User: What chemical problem does a binder face on a protein surface that mixes charged, polar and aromatic side chains?

Expert: It has to cover the nonpolar parts without stripping water from polar groups and leaving them unpartnered. Here that surface belongs to the bacterial mercuric resistance operon regulatory protein. Every structure and binding outcome we discuss is computed rather than measured.

User: The target sequence is: MRSSEVASVTGVNVQTLRYYERRGLLAPPPRSPAGYRAYPADAVAVVRFVKRAQGHGFSLDEIEDLLHLAEGGPEDCDTARELAEAKLAQLAEKIADLQRMQRSLTDLVATCERPRIDRCCPLLHALHTEGDDR

The starting minibinder, of 91 residues, is: GDAEIEAEFAILARRLREAVSRRDAEGFKRLMRQFKDVMKRARDPKIMVKAFDDLFDIYQAMFAAIGNEGKDAEEIDALFDEIFEVYEANQ

The two are predicted to dock like this:
Amino acid sequence: MRSSEVASVTGVNVQTLRYYERRGLLAPPPRSPAGYRAYPADAVAVVRFVKRAQGHGFSLDEIEDLLHLAEGGPEDCDTARELAEAKLAQLAEKIADLQRMQRSLTDLVATCERPRIDRCCPLLHALHTEGDDR
Amino acid sequence: GDAEIEAEFAILARRLREAVSRRDAEGFKRLMRQFKDVMKRARDPKIMVKAFDDLFDIYQAMFAAIGNEGKDAEEIDALFDEIFEVYEANQ
């Protein structure tokens, strides 16, 4: 696949692919006989994973660690386990944060179904308090 | 020093995010040029990597806000490439 095709399918710019390569998150693709970058089919899955993880608040360093684990991790089994356990703890924290946000939004939606005379706007209130956990 | 450079990046990142929210392409480009000048002075690899990761995130957000086509998009891409080259040169 050409750079433009990968970018289009994954919803990123071509410069995004270039930076993922530079950061070591995406292997540099071989060149086609015509001279363009020829990304292998699994590149789309890697780009989608990186983009999704960025959307969940993972740094590029954290994503690199996750990709390294997916590729087998360090050769030392104890070191790989410790790295994986640390990443599981980070994921558990992010999941808990998302669940708190989900509960808050669920409550706000339920409040919006009440008669207008007796309600305030909890969406505005929740947005003002969302940062208290950080 | 390194602390001053880090603070300059933080201020520019905040202003760049404000330009995204306003869809201010001209302000964004002006701030990117300032970001390039600060990157030229940066020496600490950890500060440079964090600053460039922040810029990368904001750059993606700007294209989500204004789209990938047009003169502004082309100029922002070119500025990103220039900053990328400075970042690589300074390692």
């Amino acid at each position: 696949m050409r750079s433009s095709e990968v970018a289009s399918v994954t919803g990123v710019n071509v410069q995004t692919l270039r930076y993922y390569e530079r950061r070591g998150l995406l292997a540099p693709p071989p060149r086609s006989p015509a001279g363009y970058r020829a990304y292998p089919a699994d590149a789309v899955a890697v780009v989608r994973f990186v983009k999704r993880a960025q959307g969940h608040g993972f740094s590029l360093d954290e994503i690199e660690d996750l990709l390294h684990l997916a590729e087998g991790g360090p050769e030392d089994c104890d070191t790989a386990r410790e790295l994986a356990e640390a990443k599981l703890a980070q994921l558990a924290e992010k999941i808990a944060d998302l669940q708190r946000m989900q509960r808050s939004l669920t409550d706000l939606v339920a409040t919006c179904e009440r008669p207008r005379i007796d309600r305030c706007c909890p969406l505005l209130h929740a947005l003002h308090t969302e940062g208290d956990d950080r | 020093g390194d602390a001053e450079i880090e603070a300059e990046f933080a201020i520019l990142a905040r202003r760049l995010r404000e330009a995204v929210s306003r869809r201010d392409a001209e302000g964004f480009k002006r701030l990117m040029r300032q970001f390039k000048d600060v990157m030229k002075r940066a020496r600490d690899p950890k500060i440079m990597v964090k600053a460039f990761d922040d810029l990368f995130d904001i750059y993606q957000a700007m294209f989500a806000a204004i789209g990938n086509e047009g003169k502004d998009a082309e100029e922002i891409d070119a500025l990103f490439d220039e900053i990328f080259e400075v970042y690589e040169a300074n390692q």

All changes are in the binder, and each mutant is made from and compared with the best design so far, the incumbent. What do F56→Y and E88→T do?

Expert: Predicted binding is weaker. A ring in helix 3 gains a hydroxyl, and helix 4 loses a negative charge. Neither the start nor this mutant has a reliable placement on the target, so contacts cannot explain the loss.

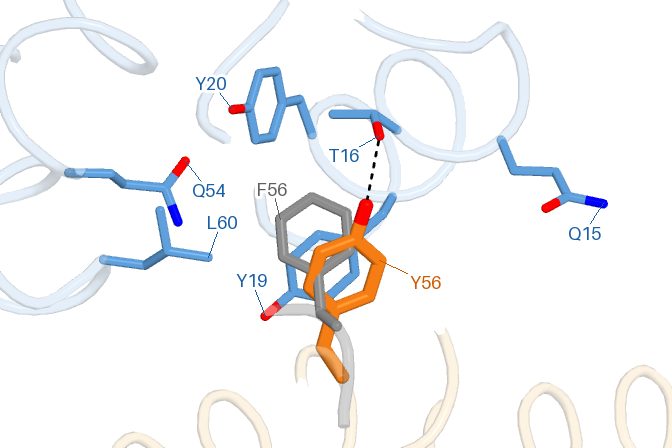
F56→Y is shown with target T16, Y19 and Y20, the old side chain in gray, the new in orange and target residues in blue. The close-ups each come from a single predicted structure, whose polar contacts are dashed; some don't hold up in repeat predictions, and the text doesn't count them.

User: What about F63→Q with D77→M?

Expert: Predicted binding is essentially unchanged, and the start remains the incumbent. Helix 3 trades a ring for an amide and helix 4 an acid for a nonpolar chain, but the docking stays uncertain.

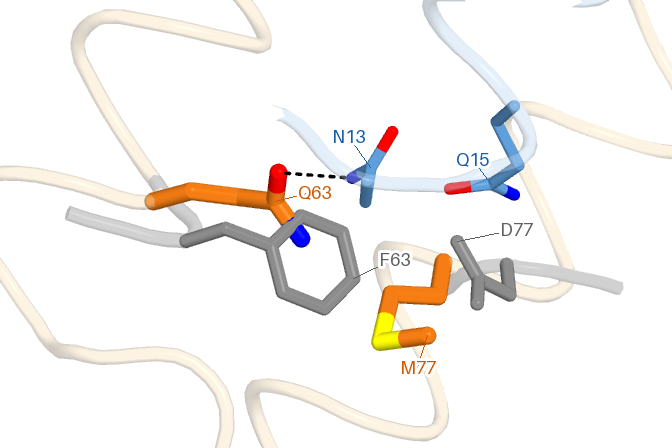
D77→M and F63→Q are shown with target N13 and Q15.

User: And D53→P, Y59→F and E88→R?

Expert: The modelled interaction gets weaker. Proline may disturb helix 3, which also loses a hydroxyl, while a charge reverses in helix 4. There are no dependable contacts to separate these effects.

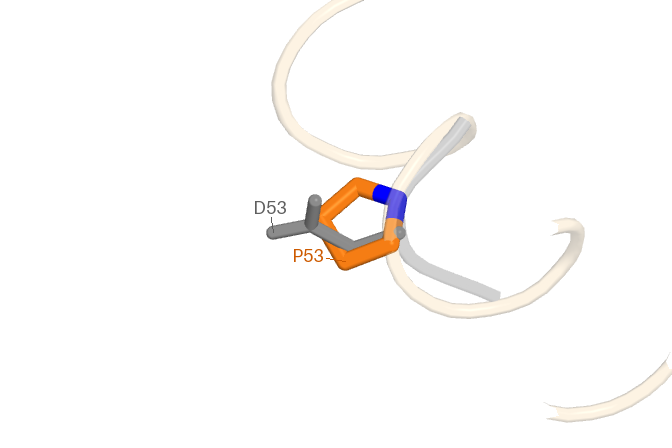
D53→P is shown with the old binder overlaid on the new pose and no target residue in range.

User: How do F56→M, F80→T and F84→H fare?

Expert: They give a predicted loss. Removing phenylalanines from helices 3 and 4 could cost hydrophobic packing, within the binder or against the target, but the complex is too uncertain to tell.

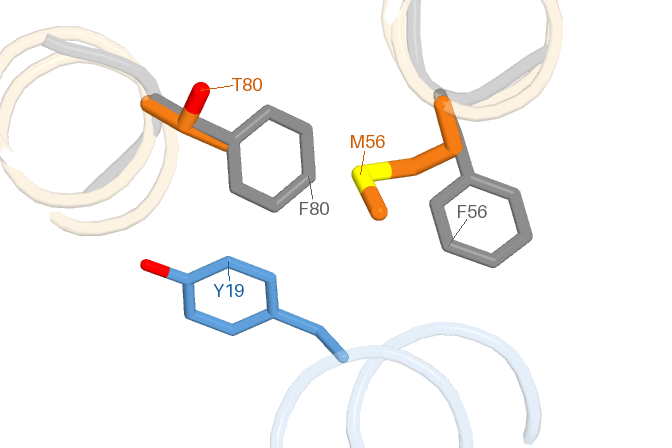
F56→M and F80→T are shown in an overlay with target Y19.

User: Suppose the changes are N68→Y, D77→A and F80→H.

Expert: Binding is predicted to be weaker. A loop gains a ring, while helix 4 loses an acid and takes a more polar ring at position 80. With placement still unresolved, the cause is unclear.

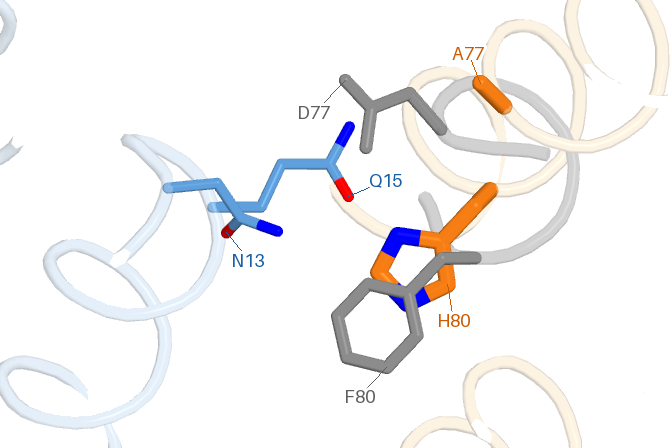
F80→H and D77→A appear with target N13 and Q15.

User: What comes of F52→D, D53→R and F80→A?

Expert: Another predicted loss. Charges are rearranged along helix 3, and large hydrophobic side chains disappear from helices 3 and 4. No trustworthy interface emerges to show which matters.

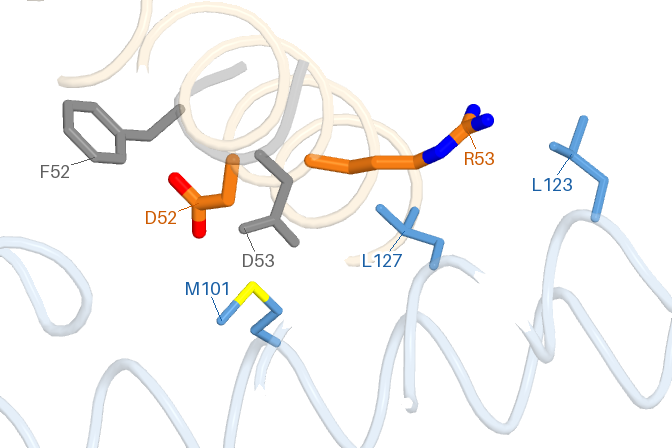
D53→R and F52→D appear in an overlay with target M101, L123 and L127.

User: What about F56→L with Q60→E?

Expert: The modelled interaction is weaker, so the start stays. Helix 3 gets a smaller hydrophobic side chain and, a turn away, a new negative charge. Again, no reliable contacts explain the result.

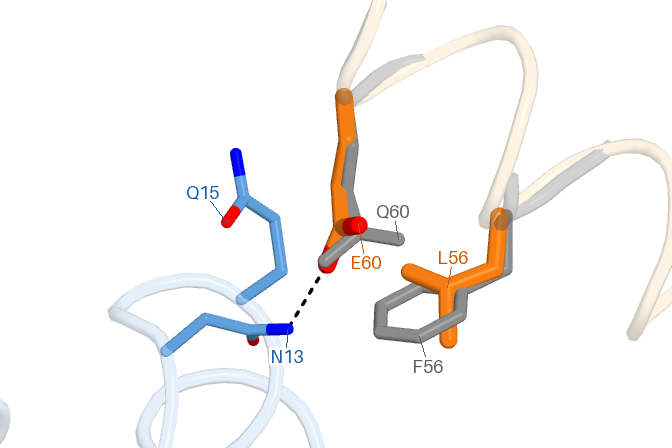
F56→L and Q60→E are shown in an overlay with target N13 and Q15.

User: And F52→M, F56→L and F63→A together?

Expert: Predicted binding is far stronger, and this mutant becomes the incumbent. The binder now has a well-defined seat on the target. In helix 3, M52 rests against target Y19, L56 nestles among target T16, Y19 and Y20, and A63 just grazes target N13.

Trimming bulky rings may let the helix settle against this surface. No single change can take the credit, and F56→L also appears in the preceding, weaker mutant.

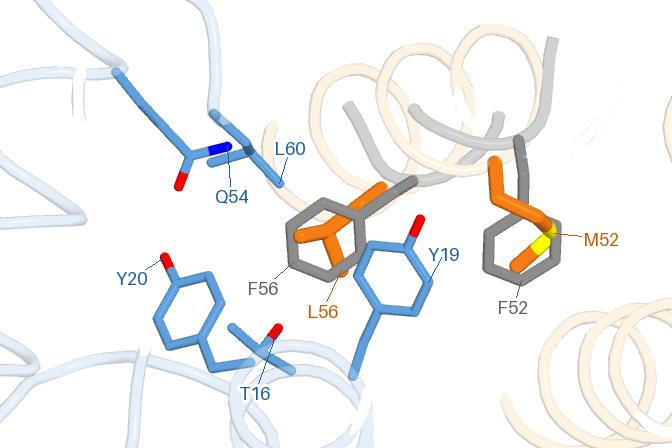
F56→L and F52→M are shown with target T16, Y19, Y20, Q54 and L60.

User: From there, what do D53→M, F84→L and E88→D do?

Expert: They cause a large predicted loss, and the placement becomes uncertain. In the incumbent, D53 hydrogen-bonds to target Y19 and forms a salt bridge with target R23. Methionine's side chain can do neither, although it removes a like charge near target D61. Binder F84 lies against target R18, Y19 and R22, and binder E88 pairs with that R22, which a shorter acid might not reach. Any of the changes could contribute.

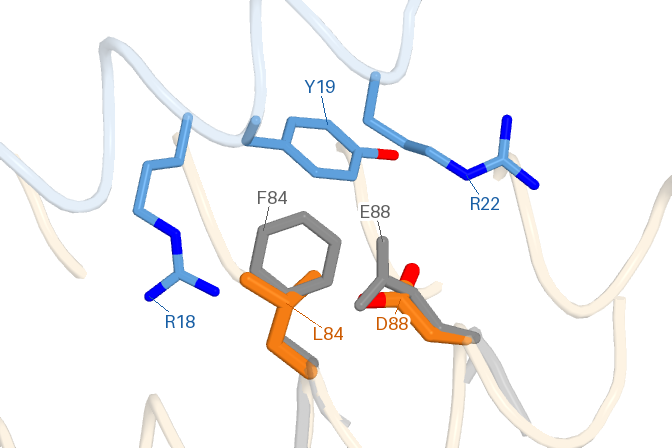
F84→L and E88→D are overlaid on the earlier pose with target R18, Y19 and R22.

User: How about D77→N and E85→D?

Expert: This is a predicted gain, and both helix 4 changes carry forward. Binder D77 only leans on target Q15, whereas N77 keeps that contact and adds a hydrogen bond to target N13. Binder E85 has no consistent partner, but D85 forms a salt bridge with target R18.

An amide can donate as well as accept hydrogen bonds, and the shorter acid may hold its charge in a better spot. Either could account for the gain.

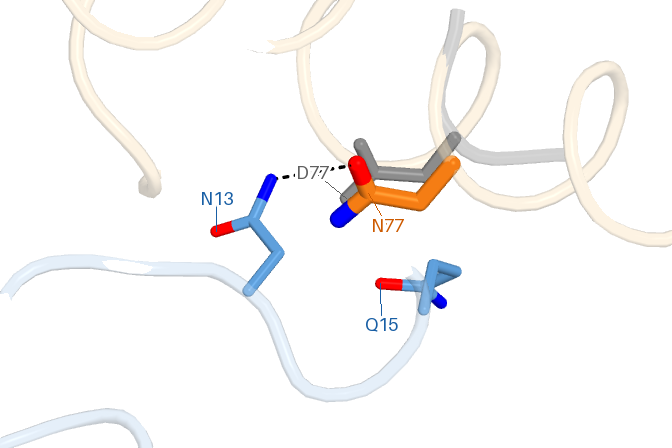
D77→N is shown with target N13 and Q15.

User: What happens with D53→F and L56→Y?

Expert: The modelled interaction gets far weaker, with no settled docking. Phenylalanine cannot reproduce the polar bonds from binder D53 to target Y19 and R23. Tyrosine brings a hydroxyl to the place where L56 meets target T16, Y19 and Y20, and burying it may be costly.

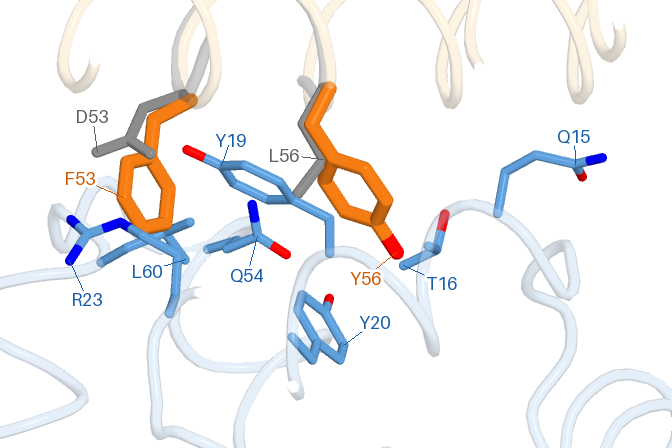
L56→Y and D53→F are overlaid on the earlier pose with target T16, Y19, Y20 and R23.

User: And N77→L, F80→T and F84→N?

Expert: Predicted binding is much weaker, and the binder loses its defined position. Leucine cannot make the hydrogen bond from binder N77 to target N13. Small polar side chains also replace F80, which covers target Q15, and F84, which covers target R18, Y19 and R22. Helix 4 probably loses too much packing surface.

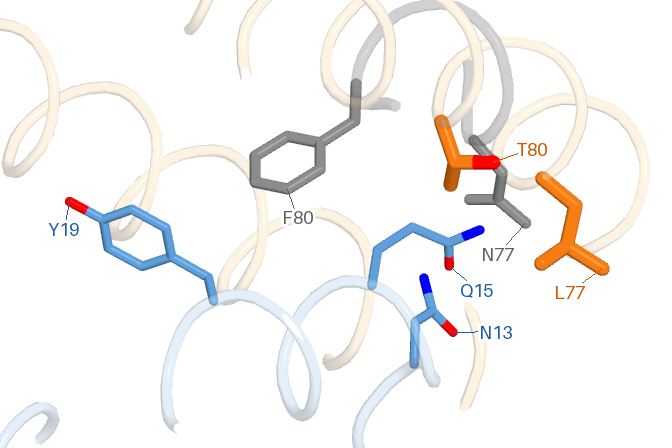
N77→L and F80→T are overlaid on the earlier pose with target N13, Q15 and Y19.

User: What of D53→W, N77→T and E88→Q?

Expert: A large predicted loss follows, leaving no reliable complex. In the incumbent, D53 pairs with target R23, and E88 with target R18 and R22. Neutralizing both acids plausibly loosens the hold on these arginines, while threonine may be too short to reach target N13 as N77 does.

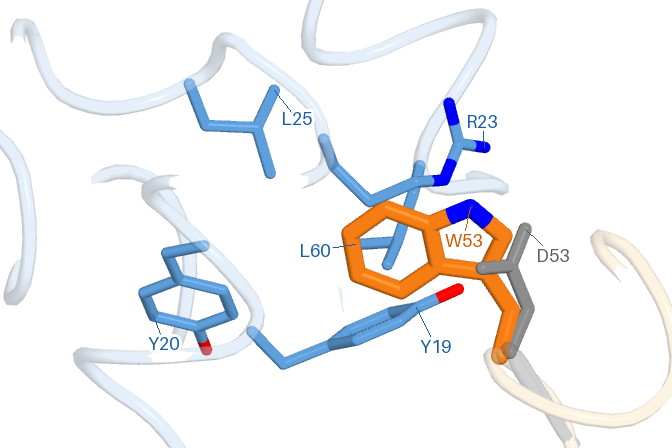
D53→W is overlaid on the earlier pose with target Y19, Y20, R23 and L60.

User: How does the mutant with L56→T, Y59→S and D85→Y do?

Expert: Its predicted binding is far weaker and its placement doubtful. Threonine offers the target's Y19 and Y20 less nonpolar surface than leucine. Serine keeps a hydroxyl but lacks the reach with which binder Y59 hydrogen-bonds to target N13 and Q15. Tyrosine cannot replace the salt bridge from binder D85 to target R18. All are plausible costs.

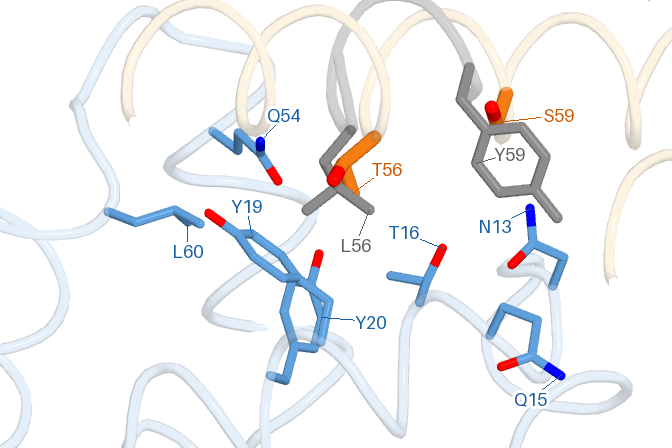
L56→T and Y59→S appear with target N13, Q15, T16, Y19 and Y20.

User: What about V49→W, D53→F and Q91→D?

Expert: The modelled interaction is much weaker, with no clear docking. Binder V49, in helix 3, sits against target R23, and binder D53 pairs with that arginine, so the changes may crowd it while removing its partner. Binder Q91, at the chain's end, only brushes target R22 and has little contact to lose.

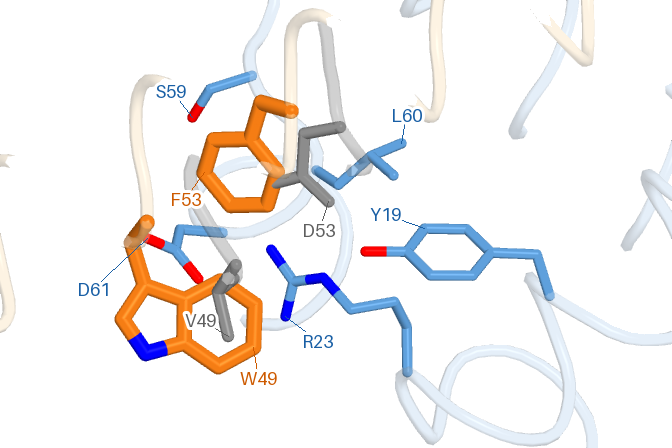
D53→F and V49→W are overlaid on the earlier pose with target Y19, R23, L60 and D61.

User: And M52→V, L56→H and Q60→F?

Expert: The predicted loss is large, and the arrangement becomes uncertain. Valine may fall short of target Y19, which binder M52 reaches. Histidine puts polarity into the nonpolar contact made by L56, and phenylalanine removes the hydrogen bond from binder Q60 to target Y20. Their separate effects are unknown.

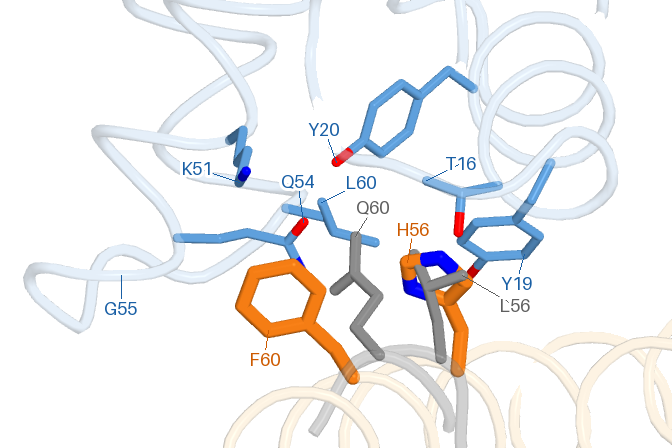
L56→H and Q60→F appear with target T16, Y19, Y20 and Q54.

User: What do F80→I and E88→Y do?

Expert: Binding is predicted to be far weaker, although the binder still docks. Its Y88 lies against target R22 but lacks the salt bridges of E88 to target R18 and R22. Binder F80 rests on target Q15, whereas I80 merely skims target N13.

Elsewhere, binder Y59 loses its hydrogen bonds to target N13 and Q15. New packing, of binder F84 on target Q15 and binder Y87 on target Y19, apparently does not compensate.

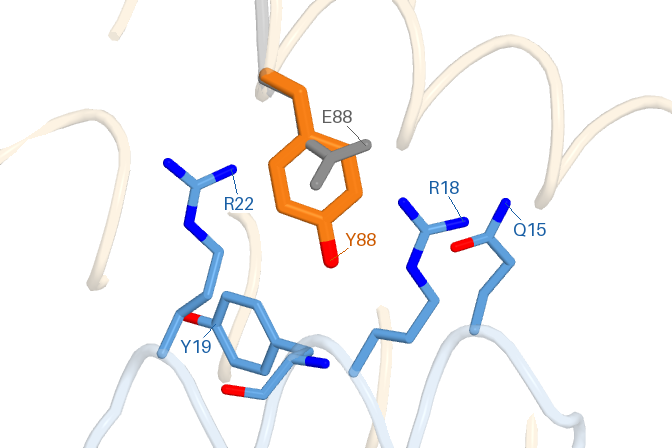
E88→Y is shown in an overlay with target Q15, R18, Y19 and R22.

User: How about L56→F, D57→L and F84→L?

Expert: Predicted binding is stronger, making this mutant the incumbent. Binder F56 keeps leucine's contacts with target T16, Y19 and Y20 and extends to target L60. Next to it, L57 lightly touches target Q54, where D57 has no steady partner. Binder L84 stays against target R18 and Y19 but gives up R22.

Binder D53 gains a backbone hydrogen bond to target Y19 and packing against target R23, though it also nears the like charge of target D61. Binder Y59 loses its packing on target N13 and its hydrogen bond to target Q15, and binder Q60 loses its bond to target Y20. Fuller nonpolar packing may outweigh these costs, but no change is tested alone.

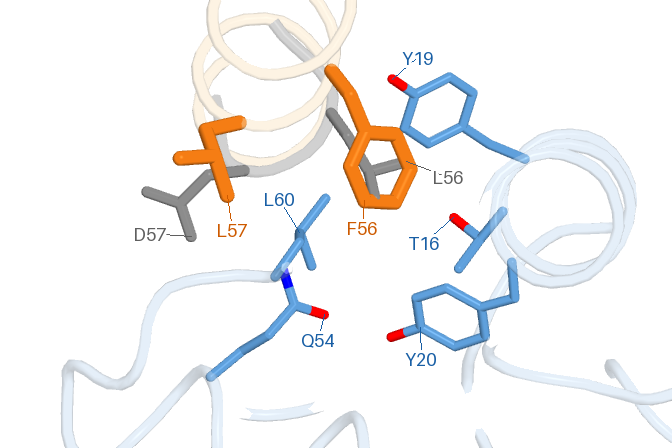
L56→F and D57→L are shown with target T16, Y19, Y20, Q54 and L60.

User: Which design is best overall?

Expert: That one, with predicted binding far stronger than the start's. It carries F52→M, D57→L, F63→A, D77→N, F84→L and E85→D, with position 56 back to phenylalanine.

Its sequence is: GDAEIEAEFAILARRLREAVSRRDAEGFKRLMRQFKDVMKRARDPKIMVKAMDDLFLIYQAMAAAIGNEGKDAEEINALFDEILDVYEANQ

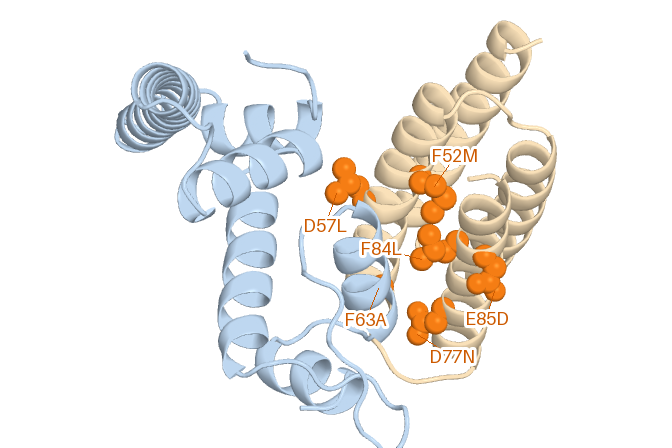
The whole final complex is shown with the target in pale blue, the binder in pale orange and side chains that differ from the start as orange spheres.

User: So what does this target want from a binder?

Expert: The predictions favor a nonpolar patch around target Y19, supplied by binder M52 and F56 in helix 3 and F80 and L84 in helix 4. Leucine and phenylalanine can each serve at 56 and 84, depending on the other changes. A defined interface appears only in designs with methionine at 52 and alanine at 63.

Around that patch, they favor acids facing the target's arginines: binder D53 for target R23, and binder D81, D85 and E88 for target R18, with binder Y87 and E88 lying against target R22. Neutral polar groups complete the site. Binder Y59 hydrogen-bonds to target N13, binder Q60 does so to target Q54, and binder N77 rests on target Q15.

The predictions disfavor replacing binder D53 or E88, putting polar side chains at 56 or 84, and removing the ring at 59 or 80. Because those changes all come in combination with others, they are patterns rather than isolated effects.